The binder covers a largely hydrophobic patch on its target, a cyanobacterial peptide ABC transporter substrate-binding protein, where a helix lies beside the exposed edge of a β-sheet. All structures and binding effects described here come from computation, and none has been measured.

The target sequence, which may be a single domain of the protein: MIPTTKSIPELLREAQSEASPPDRQPIRILICGVPKGVENLVGYLHVLGFAEVGEWSPPLPSPIEGEVIRILTRYYMS

The starting design, a 90-residue minibinder: PSEPEKIAELLRKILDKVAEFARKHPGAALEMAKRKKKGKVYIYVEPENPDEEIDEELLAELEKLMDELAELLDAFNPYIIIEVEPKKNQ

Backbone model:
């Protein structure tokens, strides 16, 4: 049996393989859904200059079967 | 403006407001989500100090923006979670 469900905090830890700077707070945007819907939205945001495709995490498994999650991290000084 | 342009603009507004929240409440955690088009926006806030007054007007504006975003996302059938983590071990 292979566990296919992870909590959102667990998924965020995996996406944070890079350490955050100690004096900055990350803001994360998670786009969640079926792969086609997630990739379409990421693509639209790229065309509109919101974020480059490479700024998003690779598609990660979702707690919901059949869905994926891509995560964008932005850093703000506190 | 096209739907993707409206989505991008709303995301920028939400990020601006979340950054404002993070600057005003630097030790607080914030999590926002709306999983279904019909339903309530989930907003969770954990202040750094129990006596800290959280800017409720900011939270109300974020709730409204998340609702608007969820309406536009219907055609793509994704949902969005936005999260600010508190500062590490202060």
């Amino acid at each position: 049996m292979i566990p296919t469900t992870k909590s959102i905090p667990e998924l965020l830890r995996e996406a944070q393989s890079e350490a955050s700077p100690p004096d900055r707070q990350p803001i994360r945007i998670l786009i969640c859904g079926v792969p086609k819907g997630v990739e379409n939205l990421v693509g639209y945001l790229h065309v509109l200059g919101f974020a480059e495709v490479g700024e998003w995490s690779p598609p990660l498994p979702s707690p919901i079967e059949g869905e994926v999650i891509r995560i964008l991290t932005r850093y703000y000084m506190s | 403006p096209s739907e993707p342009e409206k989505i991008a603009e709303l995301l920028r507004k939400i990020l601006d407001k979340v950054a404002e929240f993070a600057r005003k409440h630097p030790g607080a955690a914030l999590e926002m989500a709306k999983r279904k088009k019909k339903g309530k926006v989930y907003i969770y806030v954990e202040p750094e100090n129990p006596d800290e007054e959280i800017d409720e007007e900011l939270l109300a504006e974020l709730e409204k923006l998340m609702d608007e975003l969820a309406e536009l996302l219907d055609a793509f059938n994704p949902y969005i979670i936005i999260e600010v983590e508190p500062k590490k071990n202060q």

The binder's first helix lies across the target's Leu41, Tyr44, Leu45, Leu48 and Phe50, and continues over Ile27, Ile29 and Tyr76. Its third strand pairs with the sheet edge through backbone hydrogen bonds to the target's Arg28, Leu30 and Cys32. Each trial mutates the best binder so far, called the reference, and is compared with it.

## Trial 1: L73K+P86Y

With L73K+P86Y, the design scores far below the reference. Binder Leu73 originally rests against target Leu41, while binder Pro86 only grazes target Gln25. The variant cannot be placed reliably on the target, so its contacts are unknown. A charge beside a hydrophobic patch is a plausible cause, but the mutations are not separated.

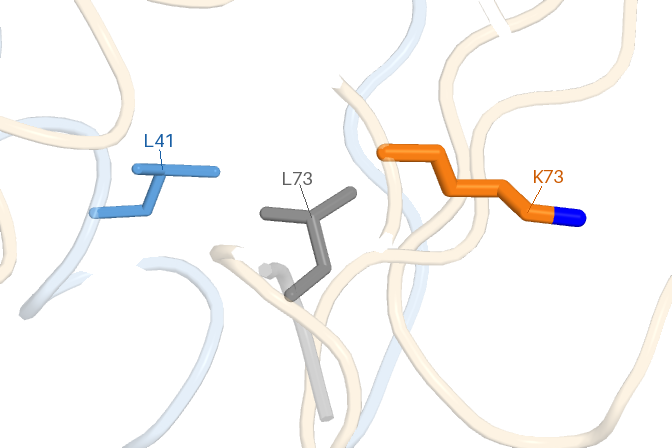
L73K near target Leu41, with the variant laid onto the earlier pose, the old side chain in gray, the new in orange and the target's residues in blue. Here and below, any dashes link polar atoms that lie close in one sampled model; a bond that most other predictions lack is treated as absent in the text.

## Trial 2: L15E+K87L

L15E+K87L leaves predicted binding about the same, and neither mutation is kept. Binder Glu15 retains leucine's contacts with target Ile29 and Phe50, adding a salt bridge to Arg74 and a hydrogen bond to Tyr76. Binder Leu87 gives up lysine's hydrogen bond to target Ser78. Gains and losses may cancel, or each may matter little.

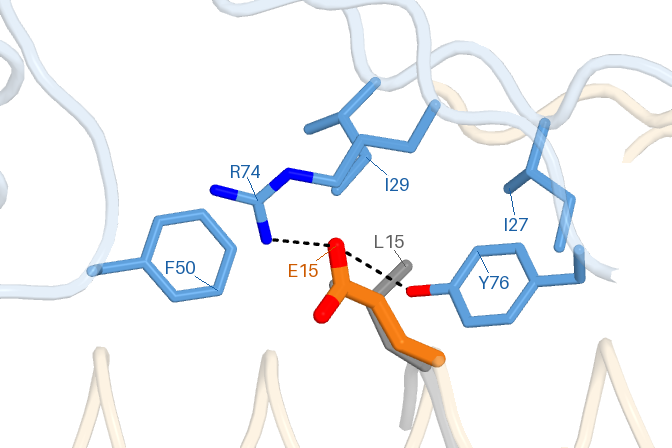
L15E among target Ile27, Ile29, Phe50, Arg74 and Tyr76.

## Trial 3: V84N

The predicted effect of V84N is neutral, so the reference stands. Binder Val84 sits against target Ile27, whereas asparagine only skims that residue and its neighbors. This hydrophobic contact near the end of the binder's strand appears dispensable.

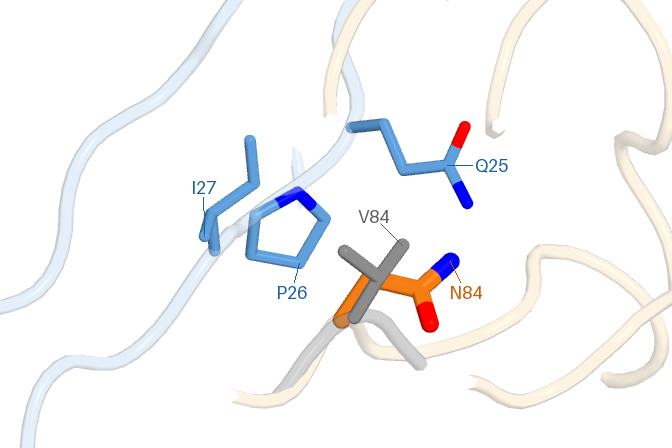
V84N beside target Gln25, Pro26 and Ile27.

## Trial 4: A22N

A22N scores level with the reference and is set aside. Binder Ala22 hardly reaches target Gln25, and asparagine makes only glancing contact with Gln25 and Ile27. The new amide finds no hydrogen-bond partner on the target, which may explain the indifference.

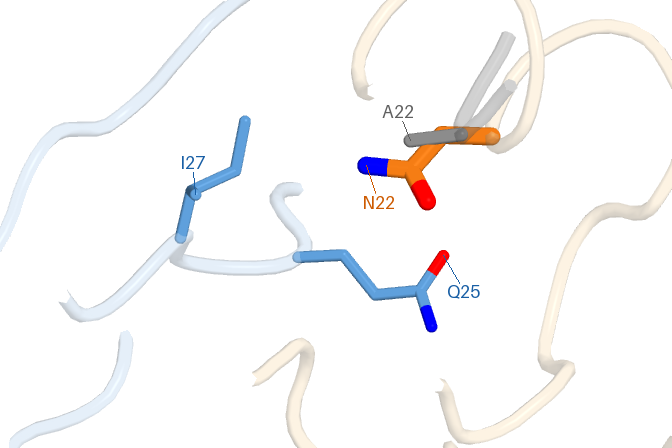
A22N near target Gln25 and Ile27.

## Trial 5: L15W

L15W is predicted to bind better and becomes the reference. Where binder Leu15 meets target Ile29 and Phe50, the broad tryptophan ring instead lies against Ile27, Arg74, Tyr75 and Tyr76. Farther along the helix, binder Ala22 and Arg23 now contact target Tyr76, and Arg23 hydrogen-bonds to the backbone of target Met77. The benefit could come from the ring, from these neighbors, or both.

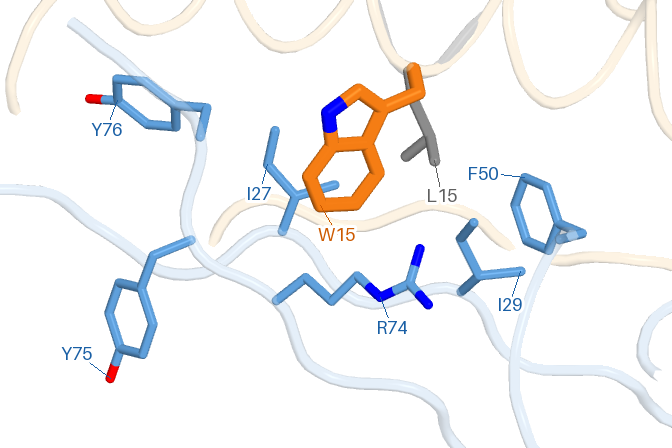
L15W with target Ile27, Ile29, Phe50, Arg74, Tyr75 and Tyr76.

## Trial 6: Y79W

The modelled interface deteriorates sharply with Y79W, which is dropped. Tryptophan keeps tyrosine's packing and backbone hydrogen bond with target Cys32, and also reaches target Ile8. Elsewhere, however, binder Glu5 and Arg12 lose target Leu48, and binder Ile7 loses target Leu41. The bigger ring may shift the binder enough to unseat its first helix.

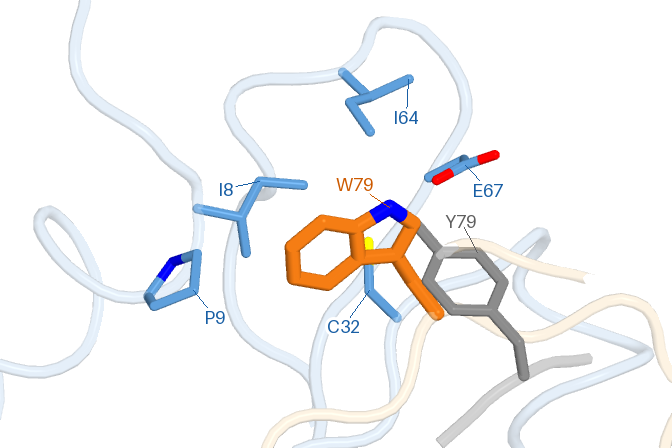
Y79W with target Ile8, Pro9, Cys32, Ile64 and Glu67.

## Trial 7: P78V

P78V outperforms the reference in silico and is carried forward. Binder Pro78 touches target Gly37 and Leu41, while valine fits between strand and helix, against the target's Ile31, Cys32, Gly37 and Val38. Binder Phe76 also gains target Asn40 and Leu41. Valine is compact, branched and at home in β-strands, so it probably suits both this corner and the binder's backbone.

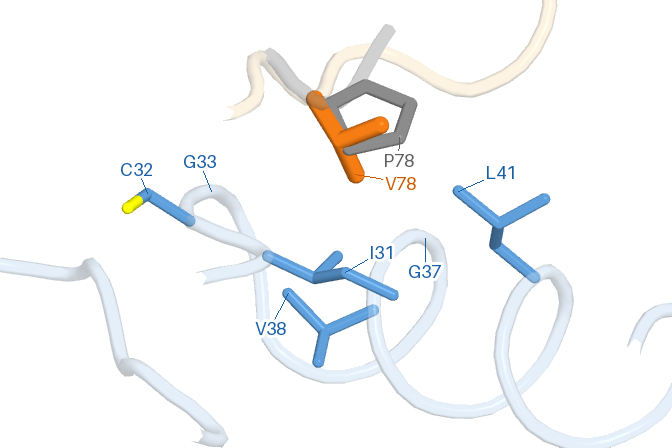
P78V among target Ile31, Cys32, Gly37, Val38 and Leu41.

## Trial 8: A22H+I82W

A22H+I82W makes no appreciable difference to predicted binding and is not adopted. Binder His22 keeps alanine's contact with target Tyr76 and adds a hydrogen bond to it. Binder Trp82 leans on target Ile29, just as isoleucine does. An added hydrogen bond need not pay, since both partners must give up bonds to water.

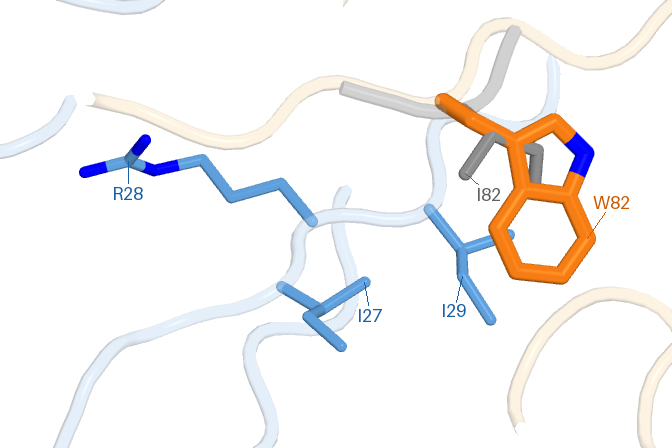
I82W beside target Ile27, Arg28 and Ile29.

## Trial 9: I80T

I80T performs about as well as the reference in silico, and isoleucine stays. Binder Ile80 packs against target Ile31, which the smaller, more polar threonine scarcely reaches. Although it lies within the paired strand, this side chain seems to contribute little through that contact.

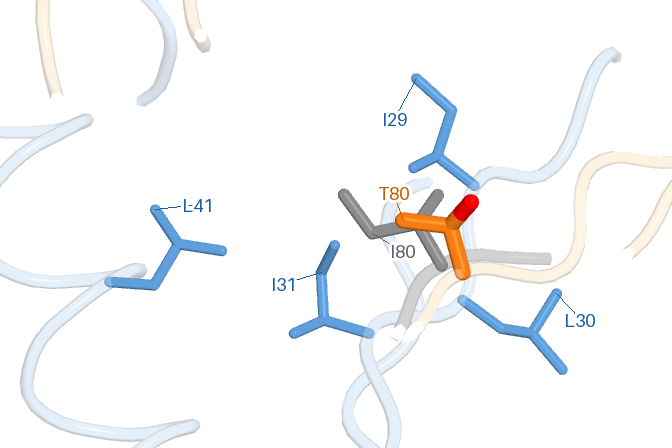
I80T near target Ile29, Leu30, Ile31 and Leu41.

## Trial 10: R12E+Y79F+I81K

Together, R12E+Y79F+I81K have a neutral predicted effect and are not kept. Binder residue 12 still touches target Phe50 despite its reversed charge. Binder Phe79 holds target Cys32 as tyrosine does, suggesting that the hydroxyl is unnecessary. Binder Lys81 loses isoleucine's contacts with target Ile8 and Cys32 but keeps the backbone hydrogen bond to Leu30. Intact strand pairing may explain the tolerance.

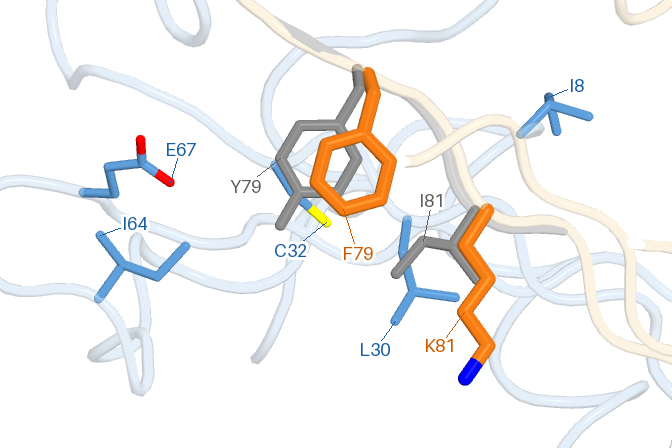
I81K and Y79F with target Ile8, Leu30, Cys32, Ile64 and Glu67.

## Trial 11: L11M+A19E+I80A

The modelled interface is no better or worse with L11M+A19E+I80A, so the reference remains. Binder Met11 preserves leucine's contacts with target Leu45 and Phe50 and adds Ile29. Binder Glu19 meets target Tyr76 as alanine does. Binder Ala80 largely lets go of target Ile31, again suggesting that a smaller side chain is acceptable there.

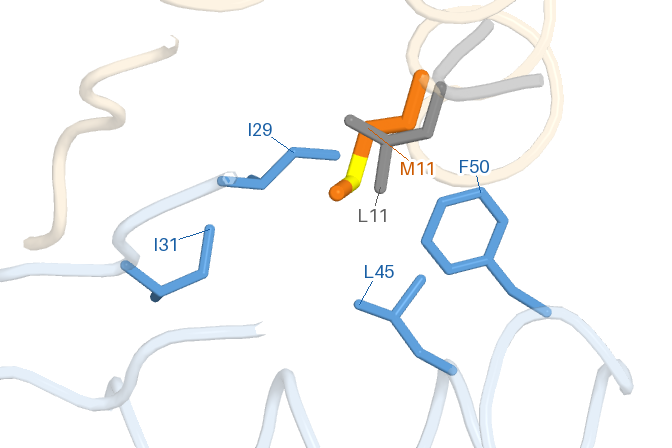
L11M among target Ile29, Ile31, Leu45 and Phe50.

## Trial 12: P26H+V78F

P26H+V78F is predicted to bind far worse and is discarded. Binder residue 26 only brushes the target in either form. Binder Phe78 reaches target Leu41 but loses valine's contacts with Ile31 and Cys32, while binder Phe76 comes away from target Asn40, Leu41 and Tyr44. The new ring is probably too bulky for this corner, although a contribution from P26H cannot be excluded.

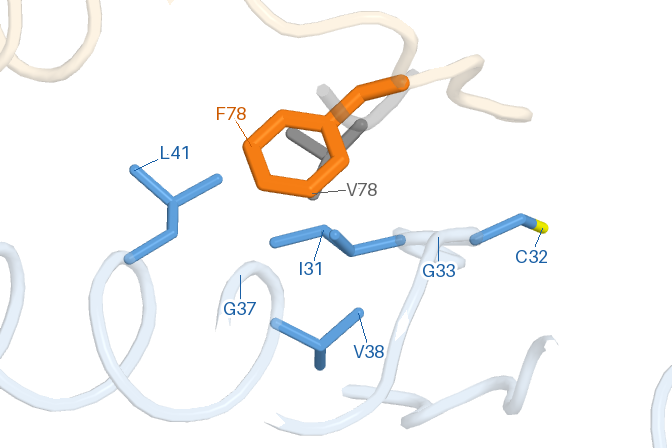
V78F with target Ile31, Cys32, Gly37, Val38 and Leu41.

## Trial 13: A8V+A19V

With A8V+A19V the modelled interface improves, and both valines join the reference. Binder Ala8 falls just short of the target, whereas valine settles against target Leu48 and Phe50. Binder Val19 maintains alanine's contact with target Tyr76. Filling a hydrophobic gap at position 8 is the more visible explanation, but neither mutation is tested alone.

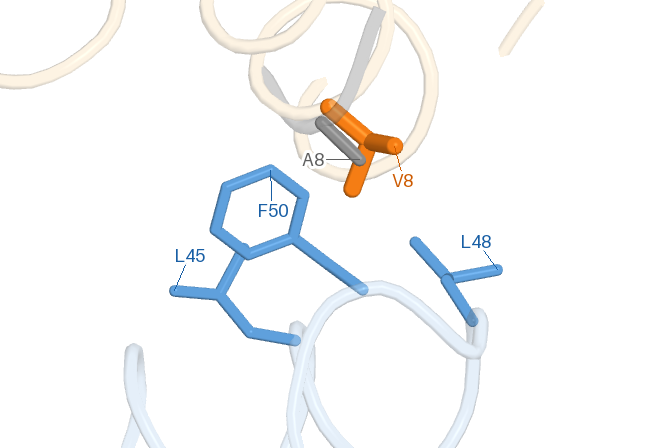
A8V facing target Leu45, Leu48 and Phe50.

## Trial 14: L73M

L73M scores on a par with the reference and is not retained. By now binder Leu73 makes only marginal contact with target Leu41. Flexible methionine reaches both Leu41 and Ile31, but binder Ile80 trades target Ile31 for Ile29. The hydrophobic packing seems merely to be redistributed.

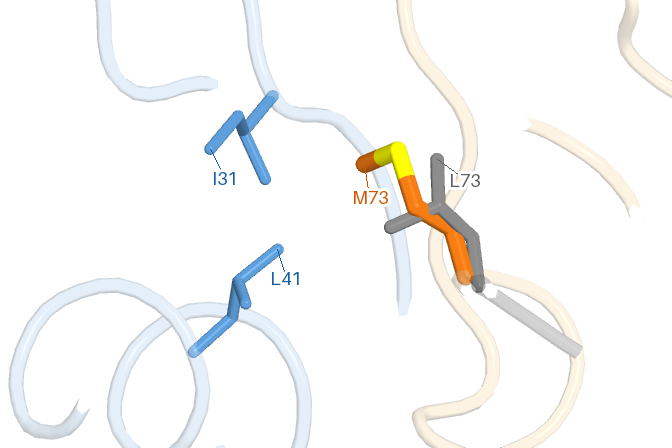
L73M beside target Ile31 and Leu41.

## Trial 15: E3K+W15L+Y42A

The predicted effect of E3K+W15L+Y42A is positive, making this the new reference. Binder residue 15, a leucine again, leaves target Ile27, Arg74 and Tyr75 and returns to Ile29 and Phe50. Binder residues 3 and 42 have no lasting target contact before or after.

The contacts do not explain the gain, especially as tryptophan outperforms leucine in trial 5. The valines acquired since may change what fits at position 15, or the other mutations may act through the binder's own fold or charge.

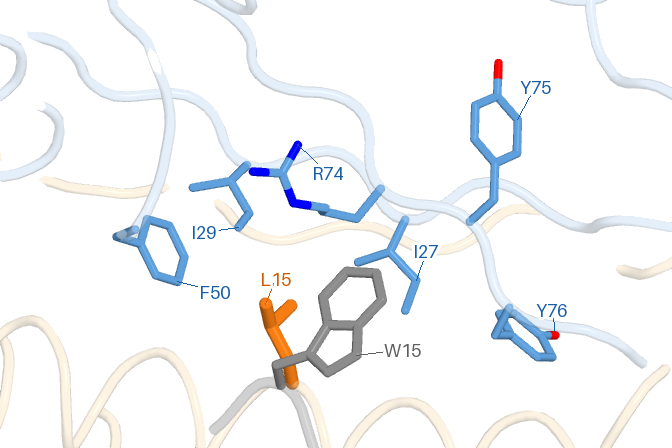
W15L with target Ile27, Ile29, Phe50, Arg74, Tyr75 and Tyr76.

## Trial 16: R35N

R35N is predicted to bind about as well as the reference, which keeps its arginine. Binder Arg35 forms a salt bridge with target Glu67, and the shorter, uncharged asparagine has no stable partner on the target. This bridge between loops appears to be worth little, as is common for charges exposed to water.

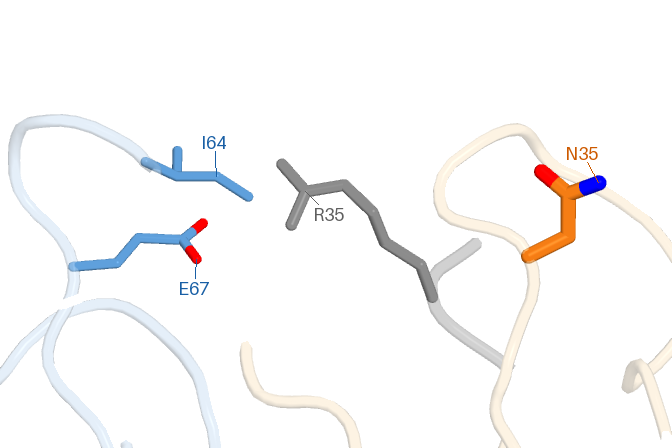
R35N near target Ile64 and Glu67.

## Trial 17: Y44K+P47K+P86K

Predicted binding holds steady with Y44K+P47K+P86K, and the lysines are not carried forward. None of these binder positions consistently touches the target, before or after mutation. Extra positive charge seems to be tolerated away from the interface.

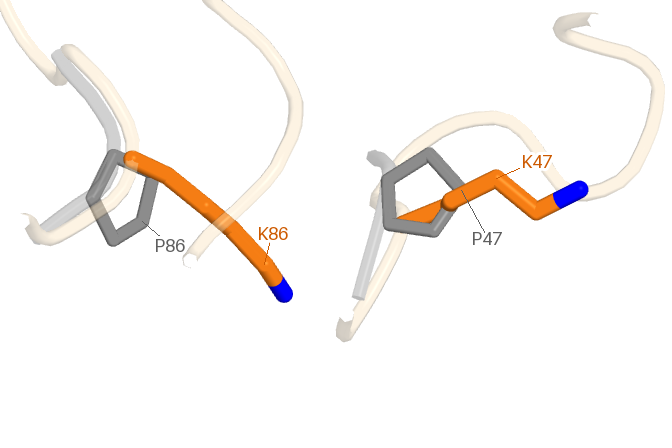
P86K and P47K, with no target residue close enough to be drawn.

## Trial 18: I80R+Q90H

I80R+Q90H underperforms by a wide margin in silico and is rejected. Binder residue 80 touches the target strand only lightly in both designs, and residue 90 stays clear. Elsewhere, binder Val78, Arg23 and Arg35 lose target Ile31, Tyr76 and Glu67, respectively. Since threonine and alanine are tolerated at position 80, arginine's length and charge are likelier causes than the loss of isoleucine, though Q90H is not ruled out.

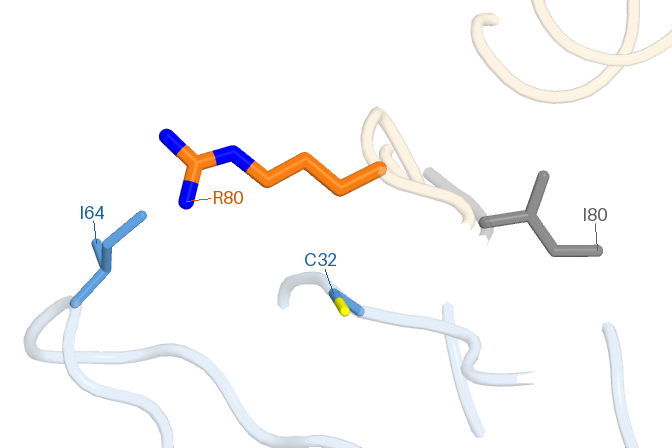
I80R with target Cys32 and Ile64, the old binder laid onto the new pose.

## Trial 19: L73R

L73R has a negative predicted effect, so leucine stays. Binder Leu73 just reaches target Leu41, while arginine makes no sustained target contact, and binder Arg35 loses its bridge to target Glu67. With methionine neutral here and lysine part of the setback in trial 1, the position appears to prefer a hydrophobic residue, perhaps partly for the binder's own packing.

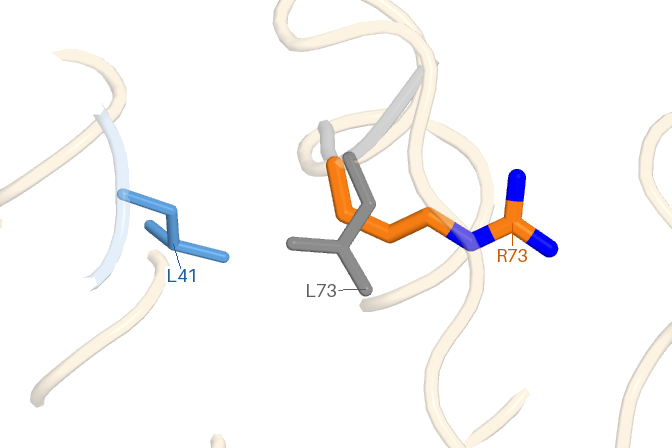
L73R near target Leu41.

## The final design

The best design is the one from trial 15, which scores far above the start. It carries E3K+A8V+A19V+Y42A+P78V, with position 15 back at its original leucine, and its interface is predicted with confidence.

Its sequence: PSKPEKIVELLRKILDKVVEFARKHPGAALEMAKRKKKGKVAIYVEPENPDEEIDEELLAELEKLMDELAELLDAFNVYIIIEVEPKKNQ

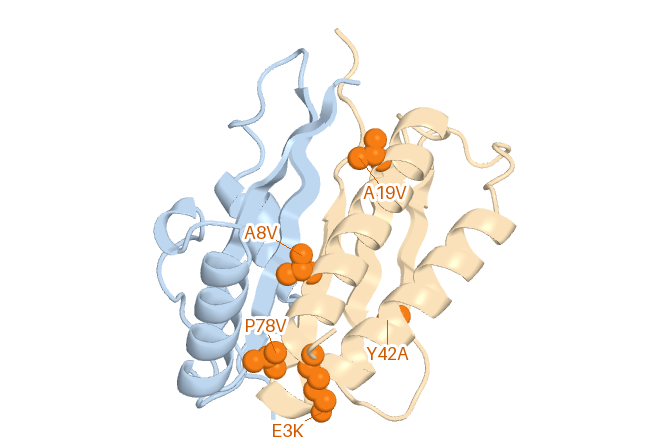
The final complex, with the target in pale blue, the binder in pale orange and side chains that differ from the start as orange spheres.

## What this target wants from a binder

The predictions favor a hydrophobic helix face beside a strand that extends the target's sheet. On the helix, binder Val8, Leu11 and Leu15 gather around target Phe50, while binder Val19, Ala22 and Arg23 cover target Tyr76. Valines at 8 and 19 are favored over alanines as a pair. Position 15 accommodates leucine or tryptophan, and the better choice may depend on its surroundings.

On the strand, binder residues 79, 81 and 83 supply backbone hydrogen bonds to target Cys32, Leu30 and Arg28. The clearest side-chain preference is for a compact, branched valine at binder position 78, with Phe76 nearby resting on the target helix. Tyrosine or phenylalanine suits binder position 79, leucine or methionine suits 73, and isoleucine or a smaller uncharged residue suits 80.

The predictions disfavor tryptophan at 79 and arginine at 73. Phenylalanine at 78, lysine at 73 and arginine at 80 are also suspect, though each is seen only alongside another mutation. Peripheral salt bridges and side-chain hydrogen bonds often come and go with little predicted effect, so the priority is snug hydrophobic packing that lets helix and strand sit on the target together.